The surface our binder covers is a patch of loops and strand edges on a DUF3237 domain-containing protein. A proline-rich stretch near the N terminus lies beside a glycine-rich loop, offering nonpolar rings, leucine side chains and accessible backbone.

The target's sequence is: MTPFGQPPLFSLRVLVEAPAALDPASGGPVRLVRITGGTVSGGLSGAILPGGTDWQELGPDGAIGIEARYLLELDSGARVELQSRGLRGAGASGFWSSIWLRTADSAHAALNQAQYLGLGRKLDDCVAIDVFALPQL

We start from this nanobody: EVQLVESGGGLVQPGGSLRLSCAASGRTFSTLDVGWFRQAPGQEREFVALIYRYDGSTDYSDSAKGRFTISRDNAKNTVYLQMNSLKPEDTGVYFCAAGDLVTGNFEYWGQGTQVTVSS

This is the structural model for those sequences.
Amino acid sequence: MTPFGQPPLFSLRVLVEAPAALDPASGGPVRLVRITGGTVSGGLSGAILPGGTDWQELGPDGAIGIEARYLLELDSGARVELQSRGLRGAGASGFWSSIWLRTADSAHAALNQAQYLGLGRKLDDCVAIDVFALPQL
Amino acid sequence: EVQLVESGGGLVQPGGSLRLSCAASGRTFSTLDVGWFRQAPGQEREFVALIYRYDGSTDYSDSAKGRFTISRDNAKNTVYLQMNSLKPEDTGVYFCAAGDLVTGNFEYWGQGTQVTVSS
Repeated sequence: MTPFGQPPLFSLRVLVEAPAALDPASGGPVRLVRITGGTVSGGLSGAILPGGTDWQELGPDGAIGIEARYLLELDSGARVELQSRGLRGAGASGFWSSIWLRTADSAHAALNQAQYLGLGRKLDDCVAIDVFALPQL
Repeated sequence: EVQLVESGGGLVQPGGSLRLSCAASGRTFSTLDVGWFRQAPGQEREFVALIYRYDGSTDYSDSAKGRFTISRDNAKNTVYLQMNSLKPEDTGVYFCAAGDLVTGNFEYWGQGTQVTVSS
């Protein structure tokens, strides 16, 4: 998908566990989704390290707030921190998120200087996310 | 330094096919993300197809998906765009571009090859 007339810079397939809600009976208003692994492909290549989280907030209007943080490990061994804040509107099949990346690896230092959007979709076995760079201002 | 040379353009009737080639010198395509872009007169240059360096996965514009196929031959250091079911709206100059998509945009560009789809 090229919603900006451009391909994604890279894509993620994020493996997740079922949500654990603060109130199990209602399934809300906050739930933790643990990240167990996954893959990075495209303009970056590697894996998603286990141990990350997505703290989701279930709104009374059916929207779901997304607040995720996890590490990527590129094939070189370099690590990239990913933070994502997003929203899935009620009844939507996908979501947009604002993504920040951070790395100490000098070969990827440009990742520290840009802003990103994620286009996410829940698939049967993962969350698929395409990551697009925003233009510098 | 990388130089890119496109070839294979020409005049074709609607419904026809063309295969564009992009040959690189100076650096191997296996270390670069490679894409095809096109520009019609009076229009902005637009994305057509991309092949990613690490896993050879591909992405296409909505107008190209299902009709065009990008591929890479590392032995020949060449990237191809197979264009099928061509339409008049596919007319334009087609550019090959290469670079490191994430750390630097497409920094290397060819001169372009003209594709004209007309009866």

None of these binders has been made or tested, so every structure and binding effect is a prediction. Residues are numbered sequentially along each chain, not by an antibody scheme.

At the outset, the binder's F47 and L50 rest against target P7, its CDR2 tyrosines cover the glycine-rich loop, and CDR3 reaches the leucines. Each variant is built on the best design so far, the parent, and judged against it. Substitutions are always in the binder.

We begin with D33S, at a CDR1 aspartate that has no lasting contact with the target. By the model, this variant is far less likely to bind, and it finds no reliable position on the target. The contacts do not explain why.

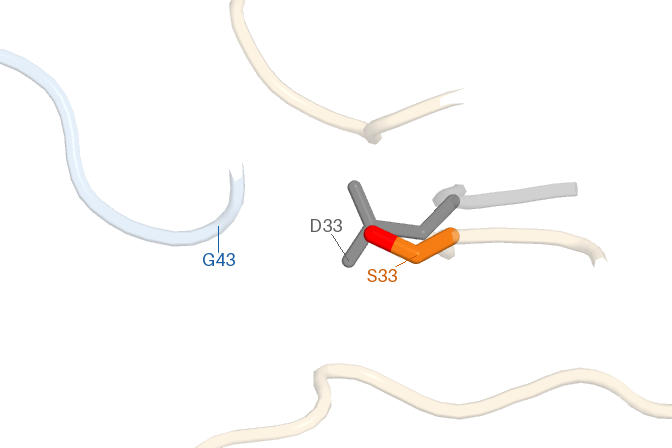
D33S near target G43, with the old side chain in gray, the new one in orange and the target in blue. Each close-up shows one of several predicted models, with close polar atoms joined by dashes; the text goes by what most predictions agree on, which may be fewer bonds.

Y52F/D55S changes CDR2. Y52 hydrogen-bonds to the backbone of target P8 and lies against G42 and G43, while the binder's D55 only grazes target S41 and G42. The pair is expected to reduce affinity sharply. No convincing complex forms, perhaps because the tyrosine hydroxyl is gone, though this variant cannot separate the substitutions.

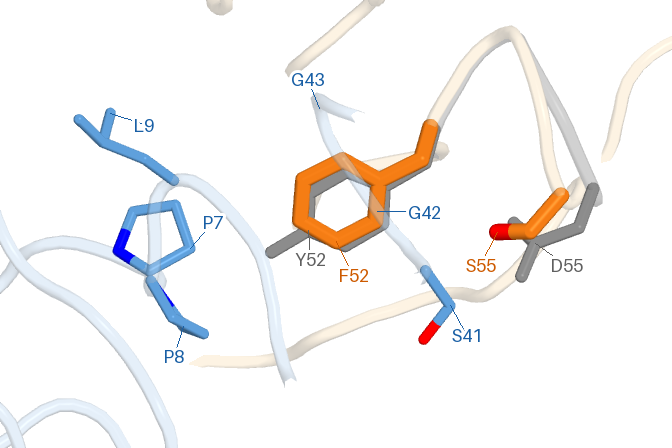
Y52F/D55S laid onto the parent's pose, with target P7 to L9 and S41 to G43.

In CDR3, T103S removes a methyl group from a threonine that leans on target H108. This is expected to enhance affinity, and the variant becomes the parent. The serine merely brushes target A110, so the contacts offer no clear reason for the gain, although they suggest that touching H108 is dispensable.

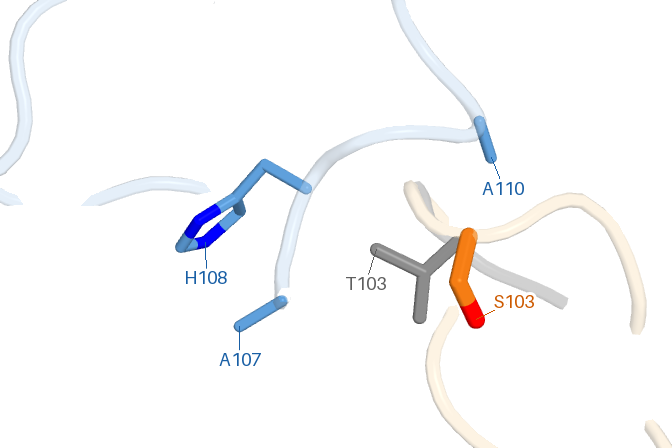
T103S beside target A107, H108 and A110.

Y52L/Y54F replaces both the tyrosine bonded to target P8 and its neighbour, which covers target G43, L44 and S45. Binding becomes much less likely in the model. With no dependable pose, we cannot say how much each substitution contributes.

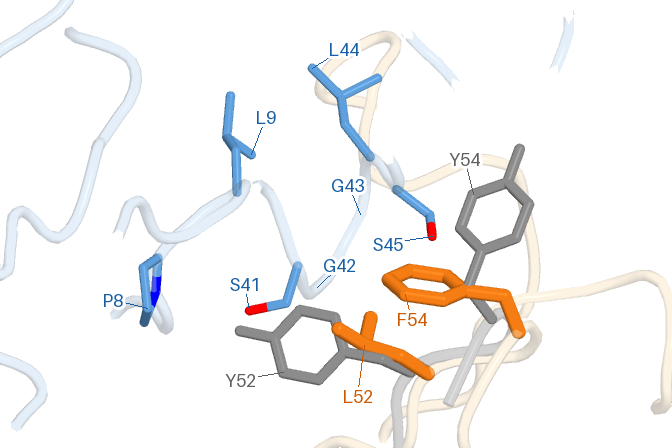
Y52L/Y54F laid onto the parent's pose, with target P8, L9 and S41 to S45.

Y52F alone keeps the ring that lies on target G42 and G43 but removes the hydroxyl. A large reduction in affinity is expected, and the binder's placement becomes uncertain. Since nothing else changes, the hydrogen bond to the target's P8 backbone probably acts as an anchor.

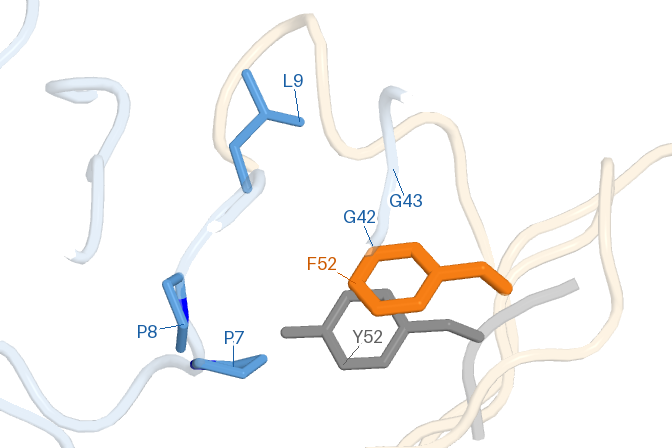
Y52F with target P7 to L9, G42 and G43.

Y52R puts arginine, a charged hydrogen-bond donor, in that same spot between target P8 and the glycines. The model makes this variant far less likely to bind and cannot place it with confidence. Being able to donate a hydrogen bond is apparently not enough.

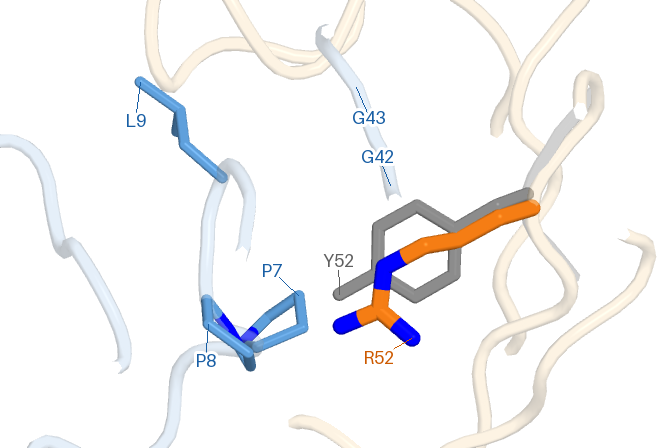
Y52R with target P7 to L9, G42 and G43.

With Y52K, lysine replaces the tyrosine that reaches target P8. It is expected to reduce affinity greatly, again without a settled pose. A flexible, charged chain plausibly cannot match a rigid ring that both covers the glycines and aims a donor at the backbone.

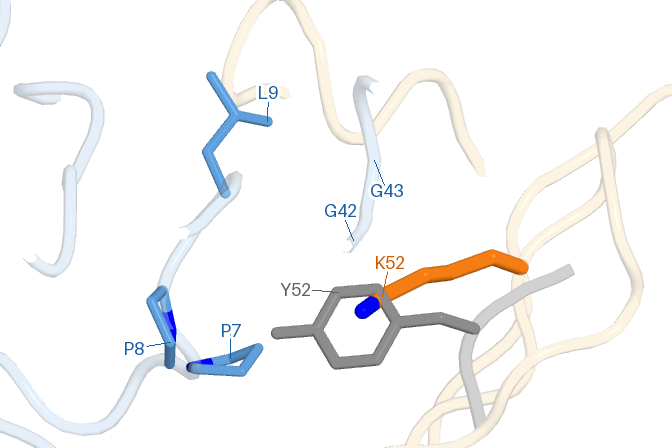
Y52K with target P7 to L9, G42 and G43.

L101I moves the branch point of a CDR3 side chain that sits against target L9. By the model, the variant is more likely to bind, so it joins T103S in the parent. Isoleucine keeps the same partner; branching closer to the backbone may improve the fit or steady the loop.

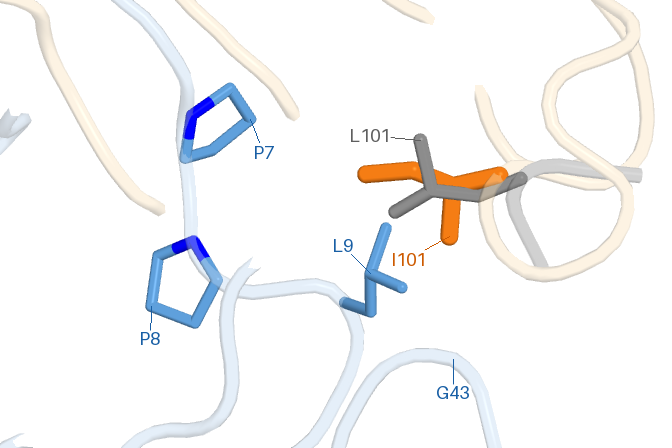
L101I with target P7 to L9 and G43.

I101V/V102N shortens that contact with target L9 and replaces a valine nestled among target L9, G43, L44 and L111. We expect a steep reduction in affinity. V101 still meets target L9, while N102 hydrogen-bonds to the backbone of target G43 and touches L44, but leaves L9 and L111. The new bond probably fails to repay the cost of putting an amide among leucines, though I101V may contribute too.

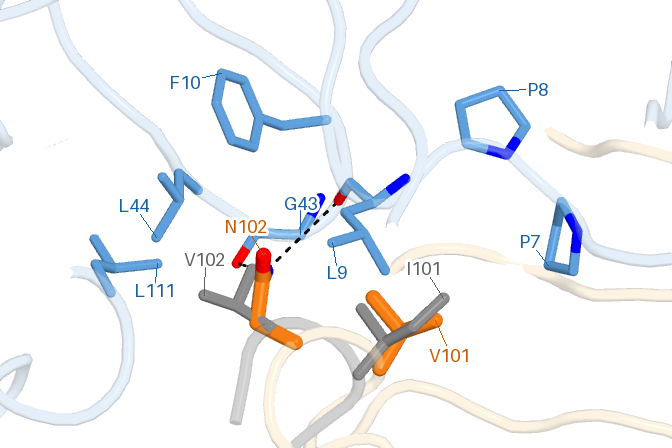
I101V/V102N with target P7 to F10, G43, L44 and L111.

I101F exchanges the isoleucine on target L9 for an aromatic ring. This variant is less likely to bind, by the model, even though phenylalanine reaches target P7 as well as L9. Shape seems to matter more here than added bulk.

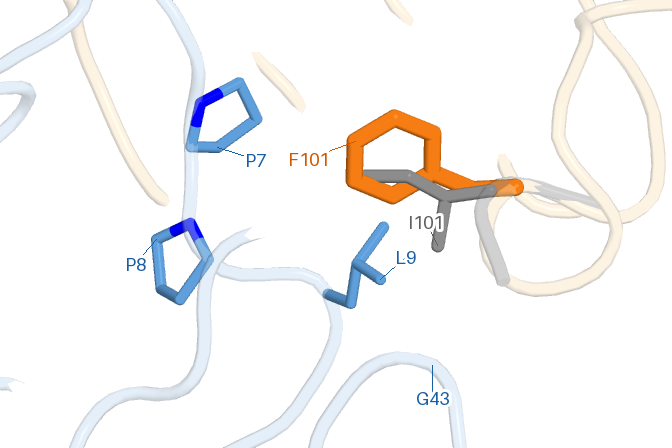
I101F with target P7 to L9 and G43.

Y52N/I101R alters the tyrosine bonded to target P8 together with the isoleucine on target L9. The combination is expected to reduce affinity severely and yields no trustworthy pose. Losing the anchor and putting charge beside a leucine could each be responsible.

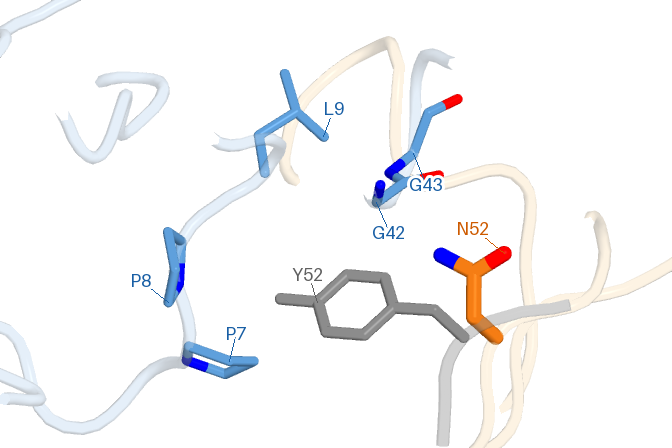
The Y52N substitution with target P7 to L9, G42 and G43.

D55I/D59M makes two CDR2 aspartates nonpolar. The first skims target S41 and G42, and the second rests on target P8. The model finds binding far less likely and leaves the complex unresolved. These modest contacts do not account for so large a loss.

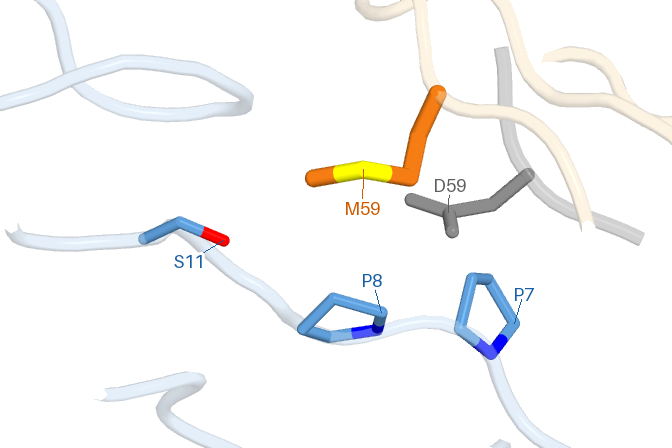
The D59M substitution with target P7, P8 and S11.

In L50K/S103T, lysine replaces the leucine on target P7, and the serine grazing target A110 reverts to threonine. Affinity is expected to fall a long way, with no clear docking position. Charge against the proline ring is a plausible cause, but the reversion also undoes an earlier gain.

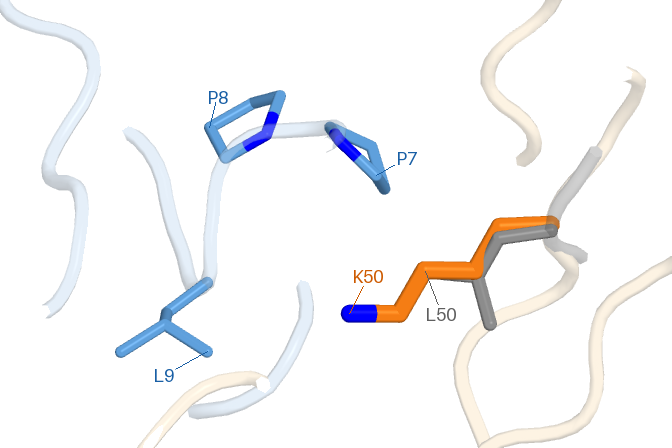
The L50K substitution with target P7, P8 and L9.

L50F/D59W brings aromatic rings to the positions touching target P7 and P8, respectively. Together they are expected to enhance affinity, and both pass into the parent. F50 stays on target P7, and W59 spreads across target T2, G5, Q6 and P7. Nearby, the binder's F47 trades target T2 for Q6, its D62 picks up T2, and its I101 reaches P7. Broader coverage of the N-terminal loop probably helps, though neither substitution can take sole credit.

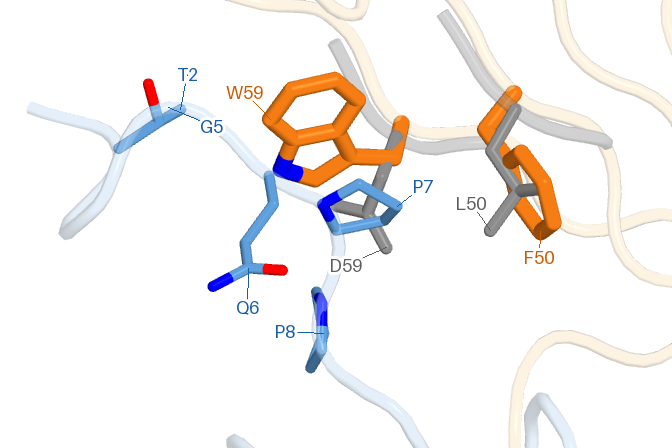
L50F/D59W with target T2 and G5 to P8.

On this parent, Y52R again replaces the tyrosine that engages target P8, G42 and G43. The variant is much less likely to bind, by the model, and has no well-defined pose. The added packing nearby seems unable to compensate for the tyrosine.

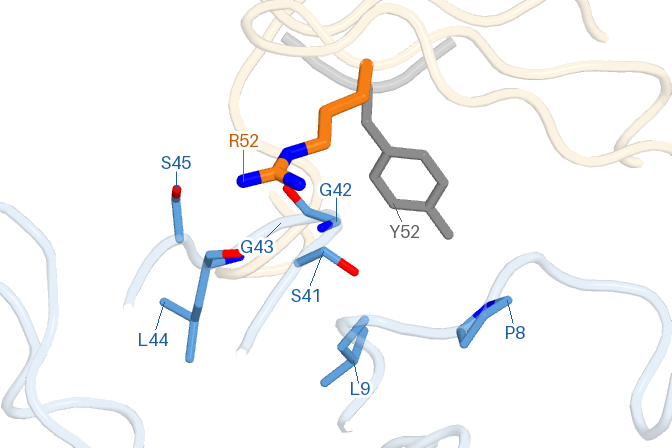
Y52R laid onto the parent's pose, with target P8, L9 and S41 to S45.

W59Y puts a smaller ring where tryptophan spans target T2, G5, Q6 and P7. It is expected to reduce affinity. The tyrosine hydrogen-bonds to target D130 and the M1 backbone and touches T2, P7 and P8, but leaves G5 and Q6. The binder's D62 shifts its hydrogen bond from target T2 to the M1 backbone, its F47 regains T2, and its V102 loses L9. Tryptophan's broad face may suit this loop better than the new polar bonds do.

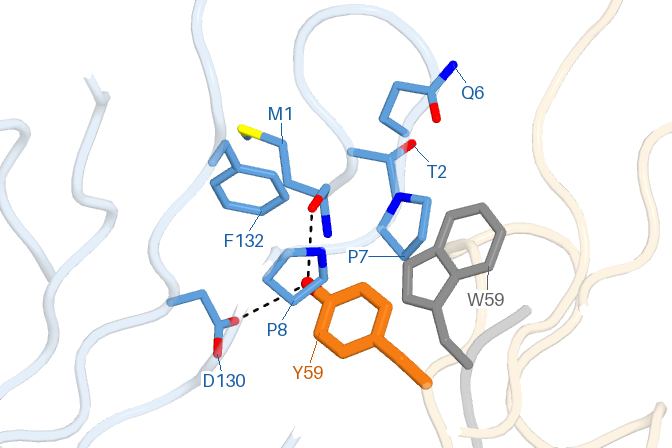
W59Y with target M1, T2, Q6 to P8, D130 and F132.

Y54K swaps in lysine for the ring lying over target G43, L44 and S45. In the model, binding is less likely. Lysine makes only glancing contact with target G42, G43 and S45, which suggests that this loop is better covered by a flat ring.

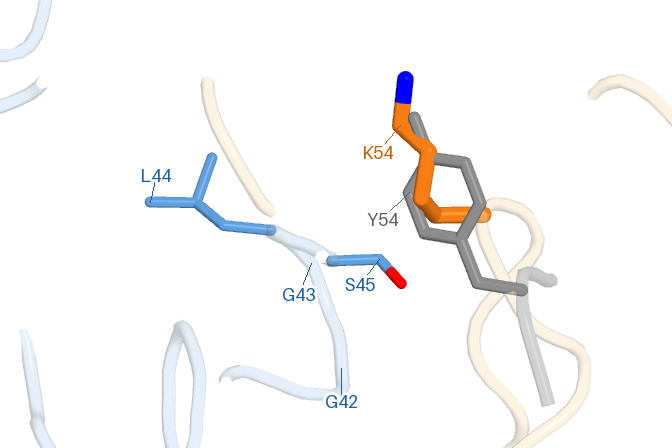
Y54K with target G42 to S45.

The best design overall carries L50F/D59W/L101I/T103S and is, by the model, far more likely to bind than the starting nanobody.

Its sequence is: EVQLVESGGGLVQPGGSLRLSCAASGRTFSTLDVGWFRQAPGQEREFVAFIYRYDGSTWYSDSAKGRFTISRDNAKNTVYLQMNSLKPEDTGVYFCAAGDIVSGNFEYWGQGTQVTVSS

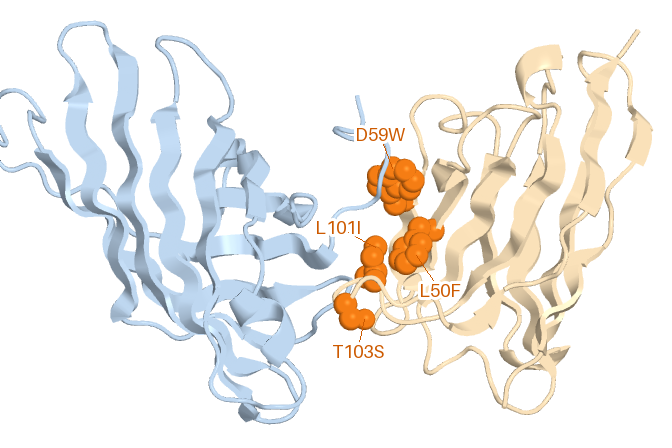
The final complex, with the target in pale blue, the binder in pale orange and the L50F/D59W/L101I/T103S side chains as orange spheres.

So what does this target want from a binder? The predictions most consistently favor tyrosine at binder position 52, with its ring on target G42 and G43 and its hydroxyl on the P8 backbone. They also favor keeping the binder's Y54 over the glycine-rich loop, and covering the target's N-terminal loop with the aromatic pair F50 and W59, flanked by framework F47 and D62. In CDR3, they favor isoleucine at 101, nonpolar valine among the target's leucines at 102, and serine over threonine at 103.

They argue against replacing the binder's Y52 or putting serine at 33, lysine at 54, tyrosine in place of W59, or phenylalanine at 101. Charge at 50 or 101, an amide at 102 and the D55I/D59M pair also look unfavorable, though these appear only in combinations. On this surface, the predictions favor preserving the backbone anchor and surrounding it with well-fitted nonpolar packing.